Biochemist: The target is an esterase from Acidobacteriota, with this sequence: MNRILYLHGFASSPASSKARFFAQYLRDRGATVDIPDLAAGDFENLTLTSQLEVIERAAAGEPAVLIGSSMGGYLAAIYAQYHPEVARLILLAPAFCFARRWAERLGEKAMAEWRDAGTINVFHYGENRARSLAYSLFEDARQFPDYPDVRQPALIFHGKHDDIVPAQFSVEFAATHPNARLEIVDSGHELINVLDYMAPKVGEFLLTD

The starting minibinder is: SEHPAIAYLRELKERYPEEVREVFRKYRAWYEENGGRYVQALRFALEGANALVSQAVFHLVDQGVDLRPYLDELLAR

Structural biologist: All the structures and binding effects we discuss are computed predictions, not laboratory measurements.

Biochemist: In the first trial, does the binder mutation R43K reduce binding to the target?

Structural biologist: No, predicted binding holds. Arg43, in the binder's third helix, forms a salt bridge with target Asp163. Lysine loses the bridge but still rests against Asp163, while binder Asn50 gains a hydrogen bond to the backbone of target Leu106, which may compensate. The starting design remains the parent sequence, the best so far and the basis for the next trial.

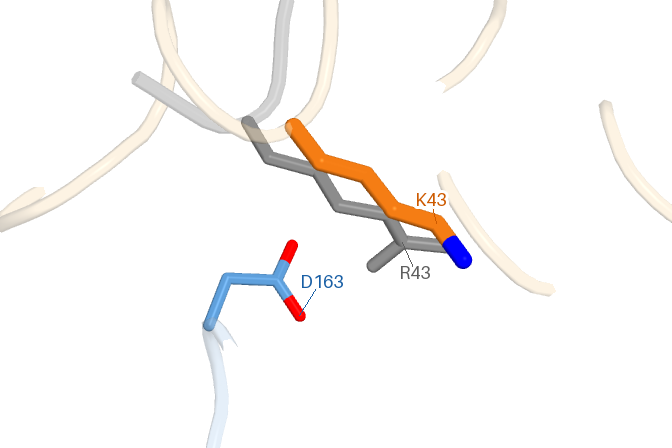
R43K beside target Asp163, with the old side chain gray, the new one orange and target residues blue. Throughout, dashed lines are the polar contacts of just the one model drawn; the discussion ignores those that don't recur across predictions.

Biochemist: Does Y8I bind better or worse than the parent sequence?

Structural biologist: Far worse, the prediction says, so Tyr8 stays. This residue in the binder's first helix lies against target strand residues Asn121, Val122 and Phe123, and hydrogen-bonds to the Asn121 backbone. Isoleucine gives no reliable bound structure, plausibly because it lacks both the broad ring and the hydroxyl.

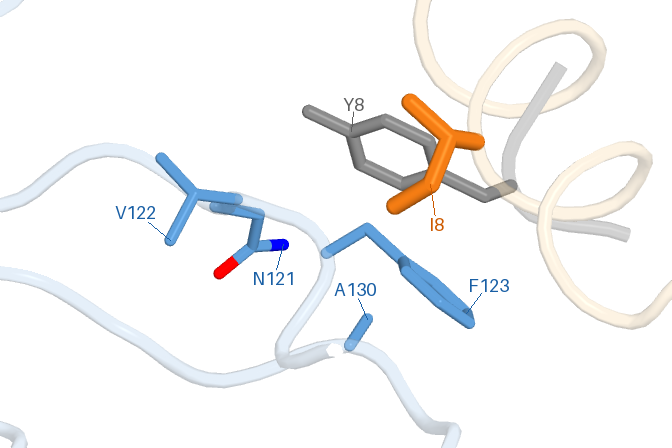
Y8I with target Asn121, Val122, Phe123 and Ala130.

Biochemist: Is P4N/Y8I something I'd regret ordering?

Structural biologist: Probably; predicted binding gets much worse, and neither mutation is kept. Binder Pro4, also in the first helix, normally sits against target Phe123 and Asn128, but this variant has no dependable placement. Y8I is very damaging alone, so I can't judge P4N separately.

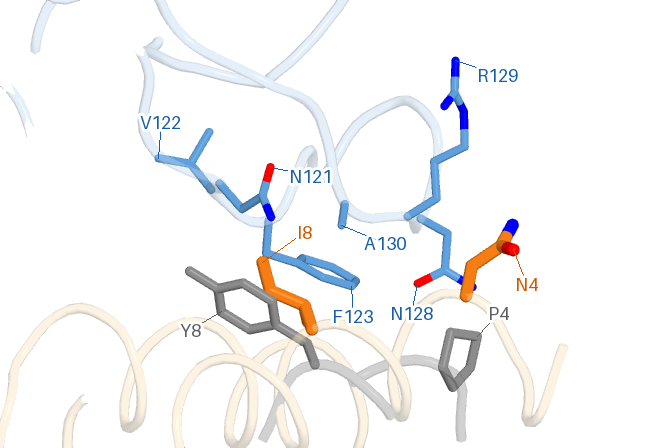
P4N/Y8I with target residues including Asn121, Phe123 and Asn128.

Biochemist: Does A5M/Q55D outperform the parent sequence?

Structural biologist: Yes, it is predicted to, and it becomes the new parent. In the binder's first helix, Ala5 touches target Phe123, and the longer methionine also reaches Tyr125. In the fourth helix, Asp55 trades glutamine's contact with target Ile164 for a salt bridge to target Arg105. Binder Glu19 also gains a bridge to target Lys109, while binder Glu11 loses its packing against target Asn121. Both covering aromatic rings and pairing charges could help, so neither mutation gets sole credit.

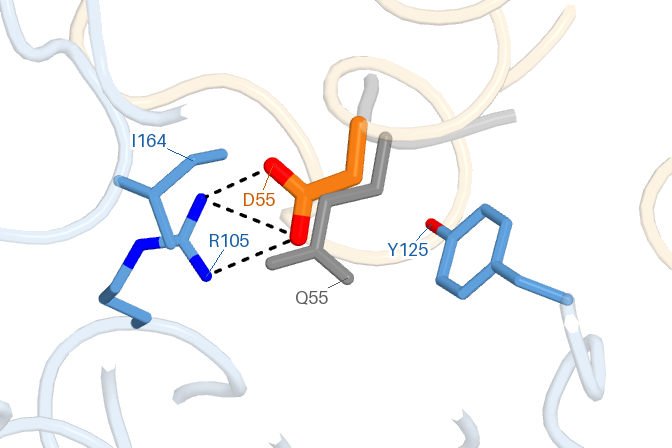
Q55D with target Arg105, Tyr125 and Ile164.

Biochemist: Does N50M reduce binding?

Structural biologist: No, it increases predicted binding and is carried forward. Asn50, in a binder loop, has no consistent target contact. Methionine grazes target Arg105, Leu106 and Ala110, and binder Glu11 settles back against target Asn121. A flexible, nonpolar side chain may suit that helical surface, though the contact is light.

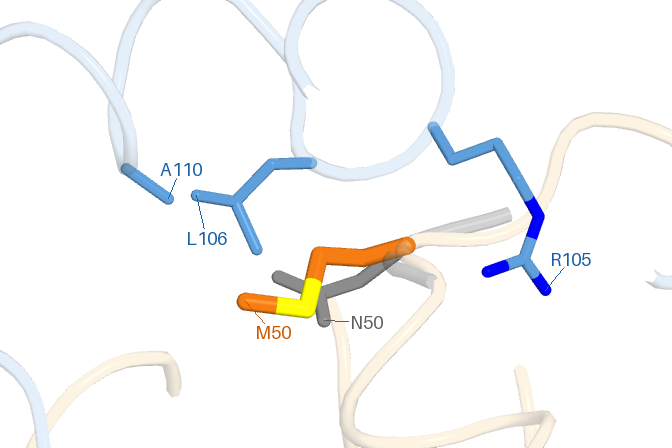
N50M with target Arg105, Leu106 and Ala110.

Biochemist: I'm deciding whether to order D55K. Is it better or worse than the parent sequence?

Structural biologist: Worse; modelled binding drops sharply, so the binder keeps Asp55. Lysine loses the salt bridge to target Arg105 and lies against target Ile164 instead. A positive charge near that arginine probably turns attraction into repulsion.

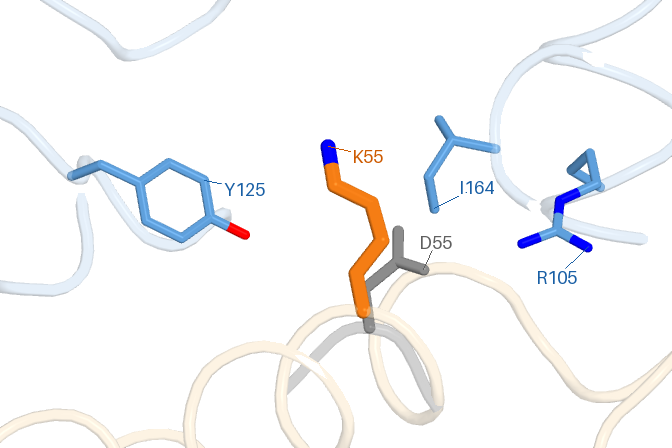
D55K with target Arg105, Tyr125 and Ile164.

Biochemist: Would I regret ordering Y8T?

Structural biologist: Probably; computed binding is far worse, and Tyr8 stays. In the parent sequence, it spans target Asn121, Val122, Phe123 and Ala130. With threonine, no trustworthy complex emerges. A hydroxyl on so short a side chain apparently cannot replace tyrosine's reach and flat surface.

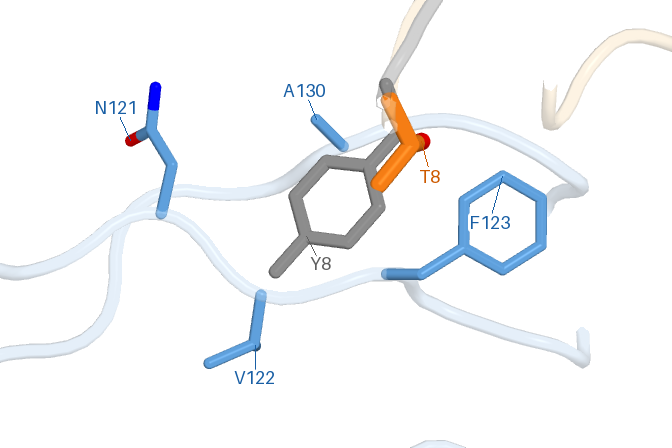
Y8T laid onto the parent's pose, with target Asn121, Val122, Phe123 and Ala130.

Biochemist: Does F58M outperform the parent sequence?

Structural biologist: Yes, it does in the prediction, and Met58 joins the parent. At this position in the binder's fourth helix, phenylalanine and methionine both just brush target Asp163, so the contacts don't explain the gain.

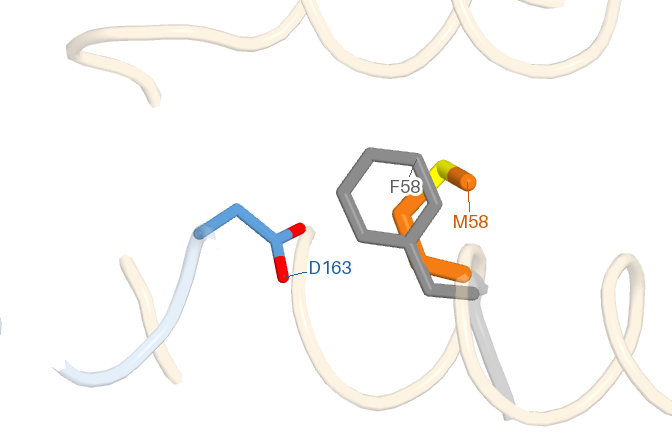
F58M beside target Asp163.

Biochemist: Does M50V reduce binding?

Structural biologist: Yes, it reduces predicted binding, so Met50 stays. From the binder loop, valine still skims target Arg105 and Leu106 but no longer reaches Ala110. That suggests length matters here as well as nonpolar character.

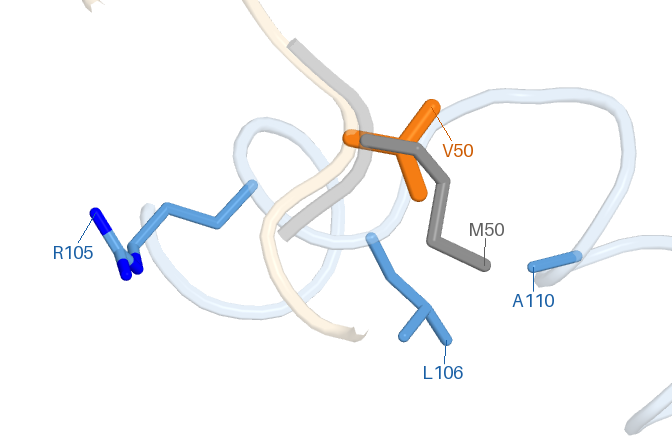
M50V with target Arg105, Leu106 and Ala110.

Biochemist: Does P4L/R43L bind better or worse than the parent sequence?

Structural biologist: Much worse, by prediction, and both mutations are dropped. They remove the proline that meets target Phe123 and Asn128 and the arginine that pairs with target Asp163. The variant cannot be placed with confidence, and I can't divide the blame.

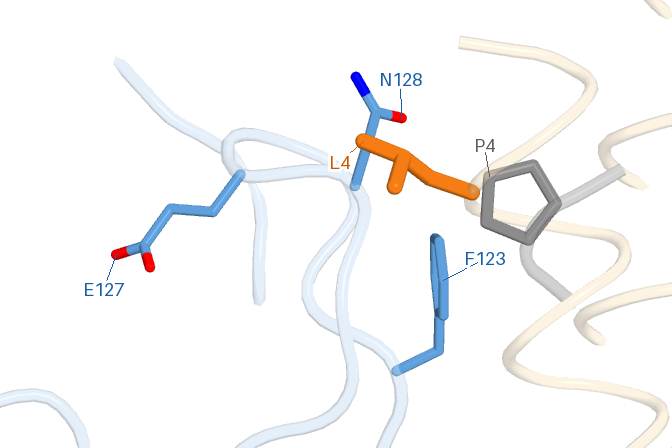
P4L with target Phe123, Glu127 and Asn128.

Biochemist: Is A51Y something I'd regret ordering?

Structural biologist: Probably; expected binding gets far worse, so Ala51 stays. In the binder's fourth helix, it nestles against target Arg105, and their backbones share a hydrogen bond. Tyrosine keeps both interactions, but binder Asp55 loses its bridge to Arg105 and hydrogen-bonds to target Tyr125 instead. The bulky ring may disturb the local fit.

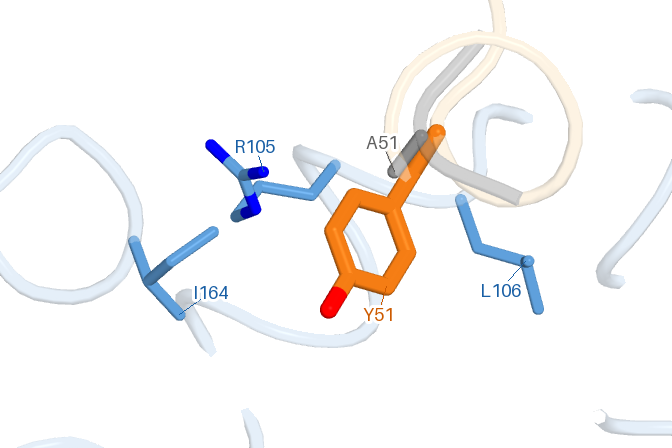
A51Y with target Arg105, Leu106 and Ile164.

Biochemist: Does A51Q outperform the parent sequence?

Structural biologist: No, it is predicted to underperform badly and is set aside. Glutamine keeps alanine's contacts and even adds a hydrogen bond to target Arg105, so the contacts don't account for the loss. Taking it together with tyrosine, I infer that this position favors a small side chain.

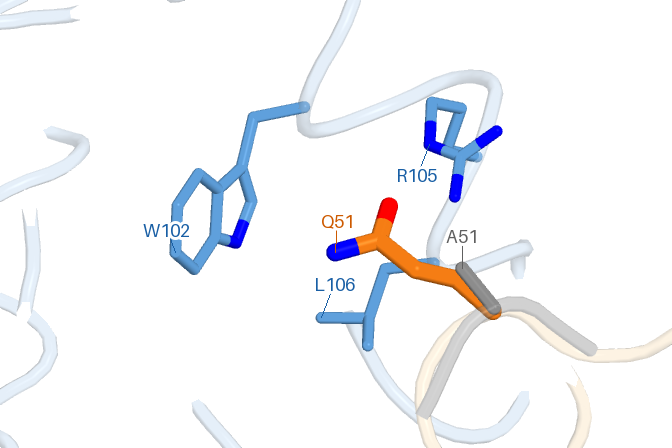
A51Q with target Trp102, Arg105 and Leu106.

Biochemist: Does M50K reduce binding?

Structural biologist: Yes, modelled binding falls steeply, and the parent sequence stands. Lysine grazes target Leu106 and Ala110 but loses methionine's contact with Arg105. Binder Ala51 also loses its backbone hydrogen bond to Arg105, and binder Tyr16 and Leu52 lose their packing against target Lys109 and Ile120, respectively. A charge in this loop may unsettle neighboring contacts.

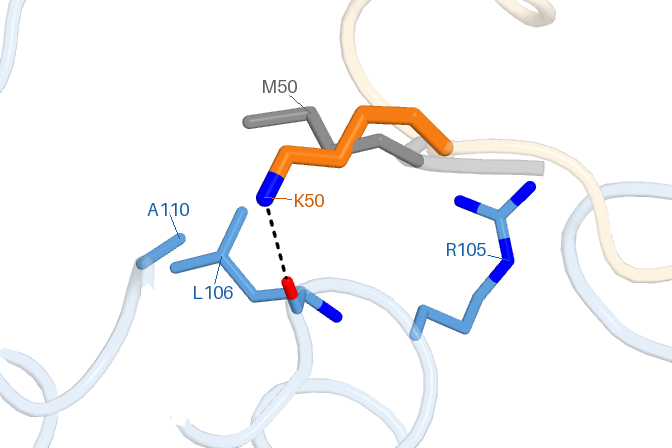
M50K with target Arg105, Leu106 and Ala110.

Biochemist: I'm considering E11H. Does it bind better or worse than the parent sequence?

Structural biologist: Worse; predicted binding drops, so Glu11 stays in the binder's first helix. Glutamate and histidine both touch and hydrogen-bond to target Asn121, so the contacts leave the difference unexplained.

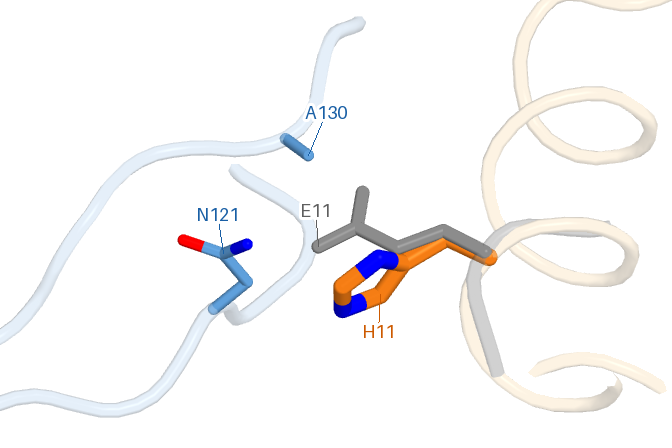
E11H with target Asn121 and Ala130.

Biochemist: Would I regret ordering M50E?

Structural biologist: Probably; computed binding gets much worse, and Met50 is retained. Glutamate brushes target Leu106 and Ala110 but not Arg105. Again, binder Ala51 loses its backbone bond to Arg105, and binder Leu52 comes away from target Ile120. Since both charges fare poorly, the likely problem is placing any charge beside this nonpolar patch.

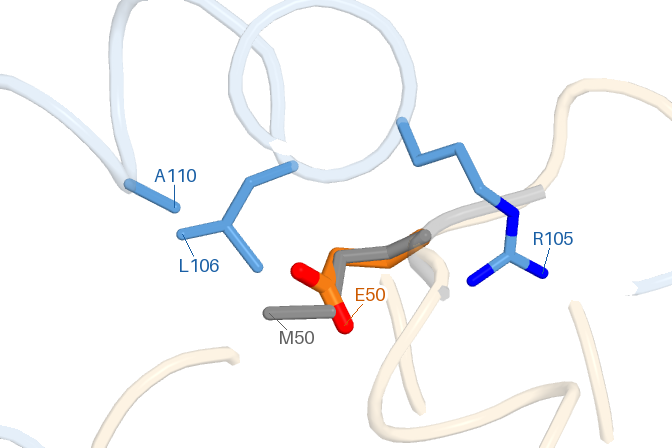
M50E with target Arg105, Leu106 and Ala110.

Biochemist: Does P4Q outperform the parent sequence?

Structural biologist: No, it falls far short in the prediction, so Pro4 stays. Glutamine still meets target Phe123 and Asn128, and binder Ser1 gains a backbone hydrogen bond to Asn128. Those contacts don't explain the drop, though proline's rigid ring may help shape the start of the helix.

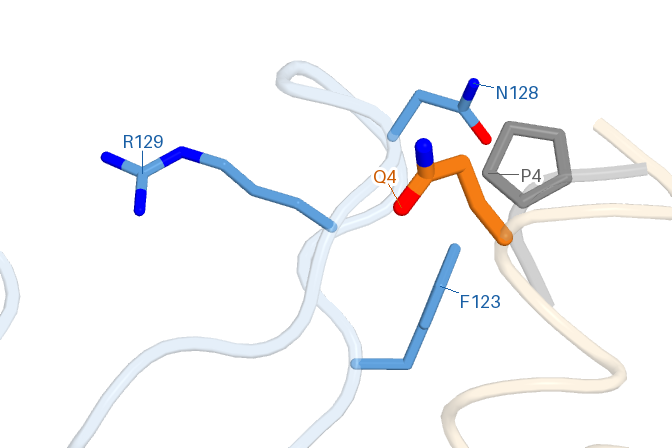
P4Q with target Phe123, Asn128 and Arg129.

Biochemist: Which design ranks best overall?

Structural biologist: A5M/N50M/Q55D/F58M, which has a confidently modelled interface and is predicted to bind far better than the starting design. Its sequence is: SEHPMIAYLRELKERYPEEVREVFRKYRAWYEENGGRYVQALRFALEGAMALVSDAVMHLVDQGVDLRPYLDELLAR

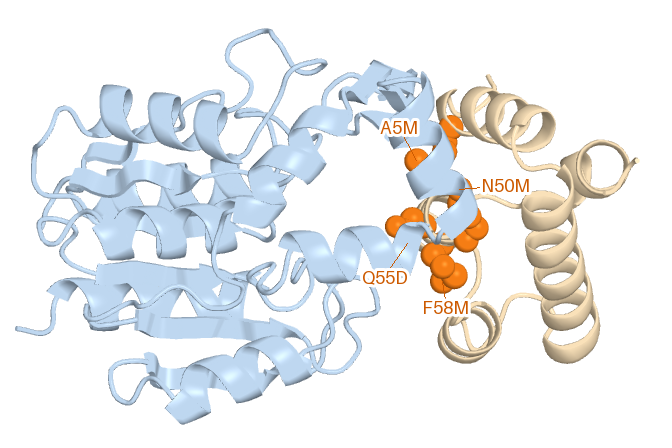
The whole final complex, with the target pale blue, the binder pale orange and the side chains that differ from the start as orange spheres.

Biochemist: What does this target want from a binder?

Structural biologist: Around target Phe123, the predictions favor a first helix carrying rigid Pro4, aromatic Tyr8 and nonpolar Met5, although Met5 is never assessed alone. Binder Tyr8 and Glu11 hydrogen-bond to target Asn121, while binder Met5 and His59 lie against target Tyr125.

Around target Arg105 and Leu106, they favor a binder with long, uncharged Met50, small Ala51 and acidic Asp55, with Leu52 supplying nonpolar packing. Methionine also ranks above phenylalanine at binder position 58. The best model has further salt bridges from binder Arg15, Glu19 and Arg43 to target Glu113, Lys109 and Asp163, respectively, though lysine does about as well at 43 in the starting design.

The predictions argue against replacing the binder's Pro4 or Tyr8, enlarging Ala51, shortening or charging Met50, or putting histidine at 11 or a positive charge at 55.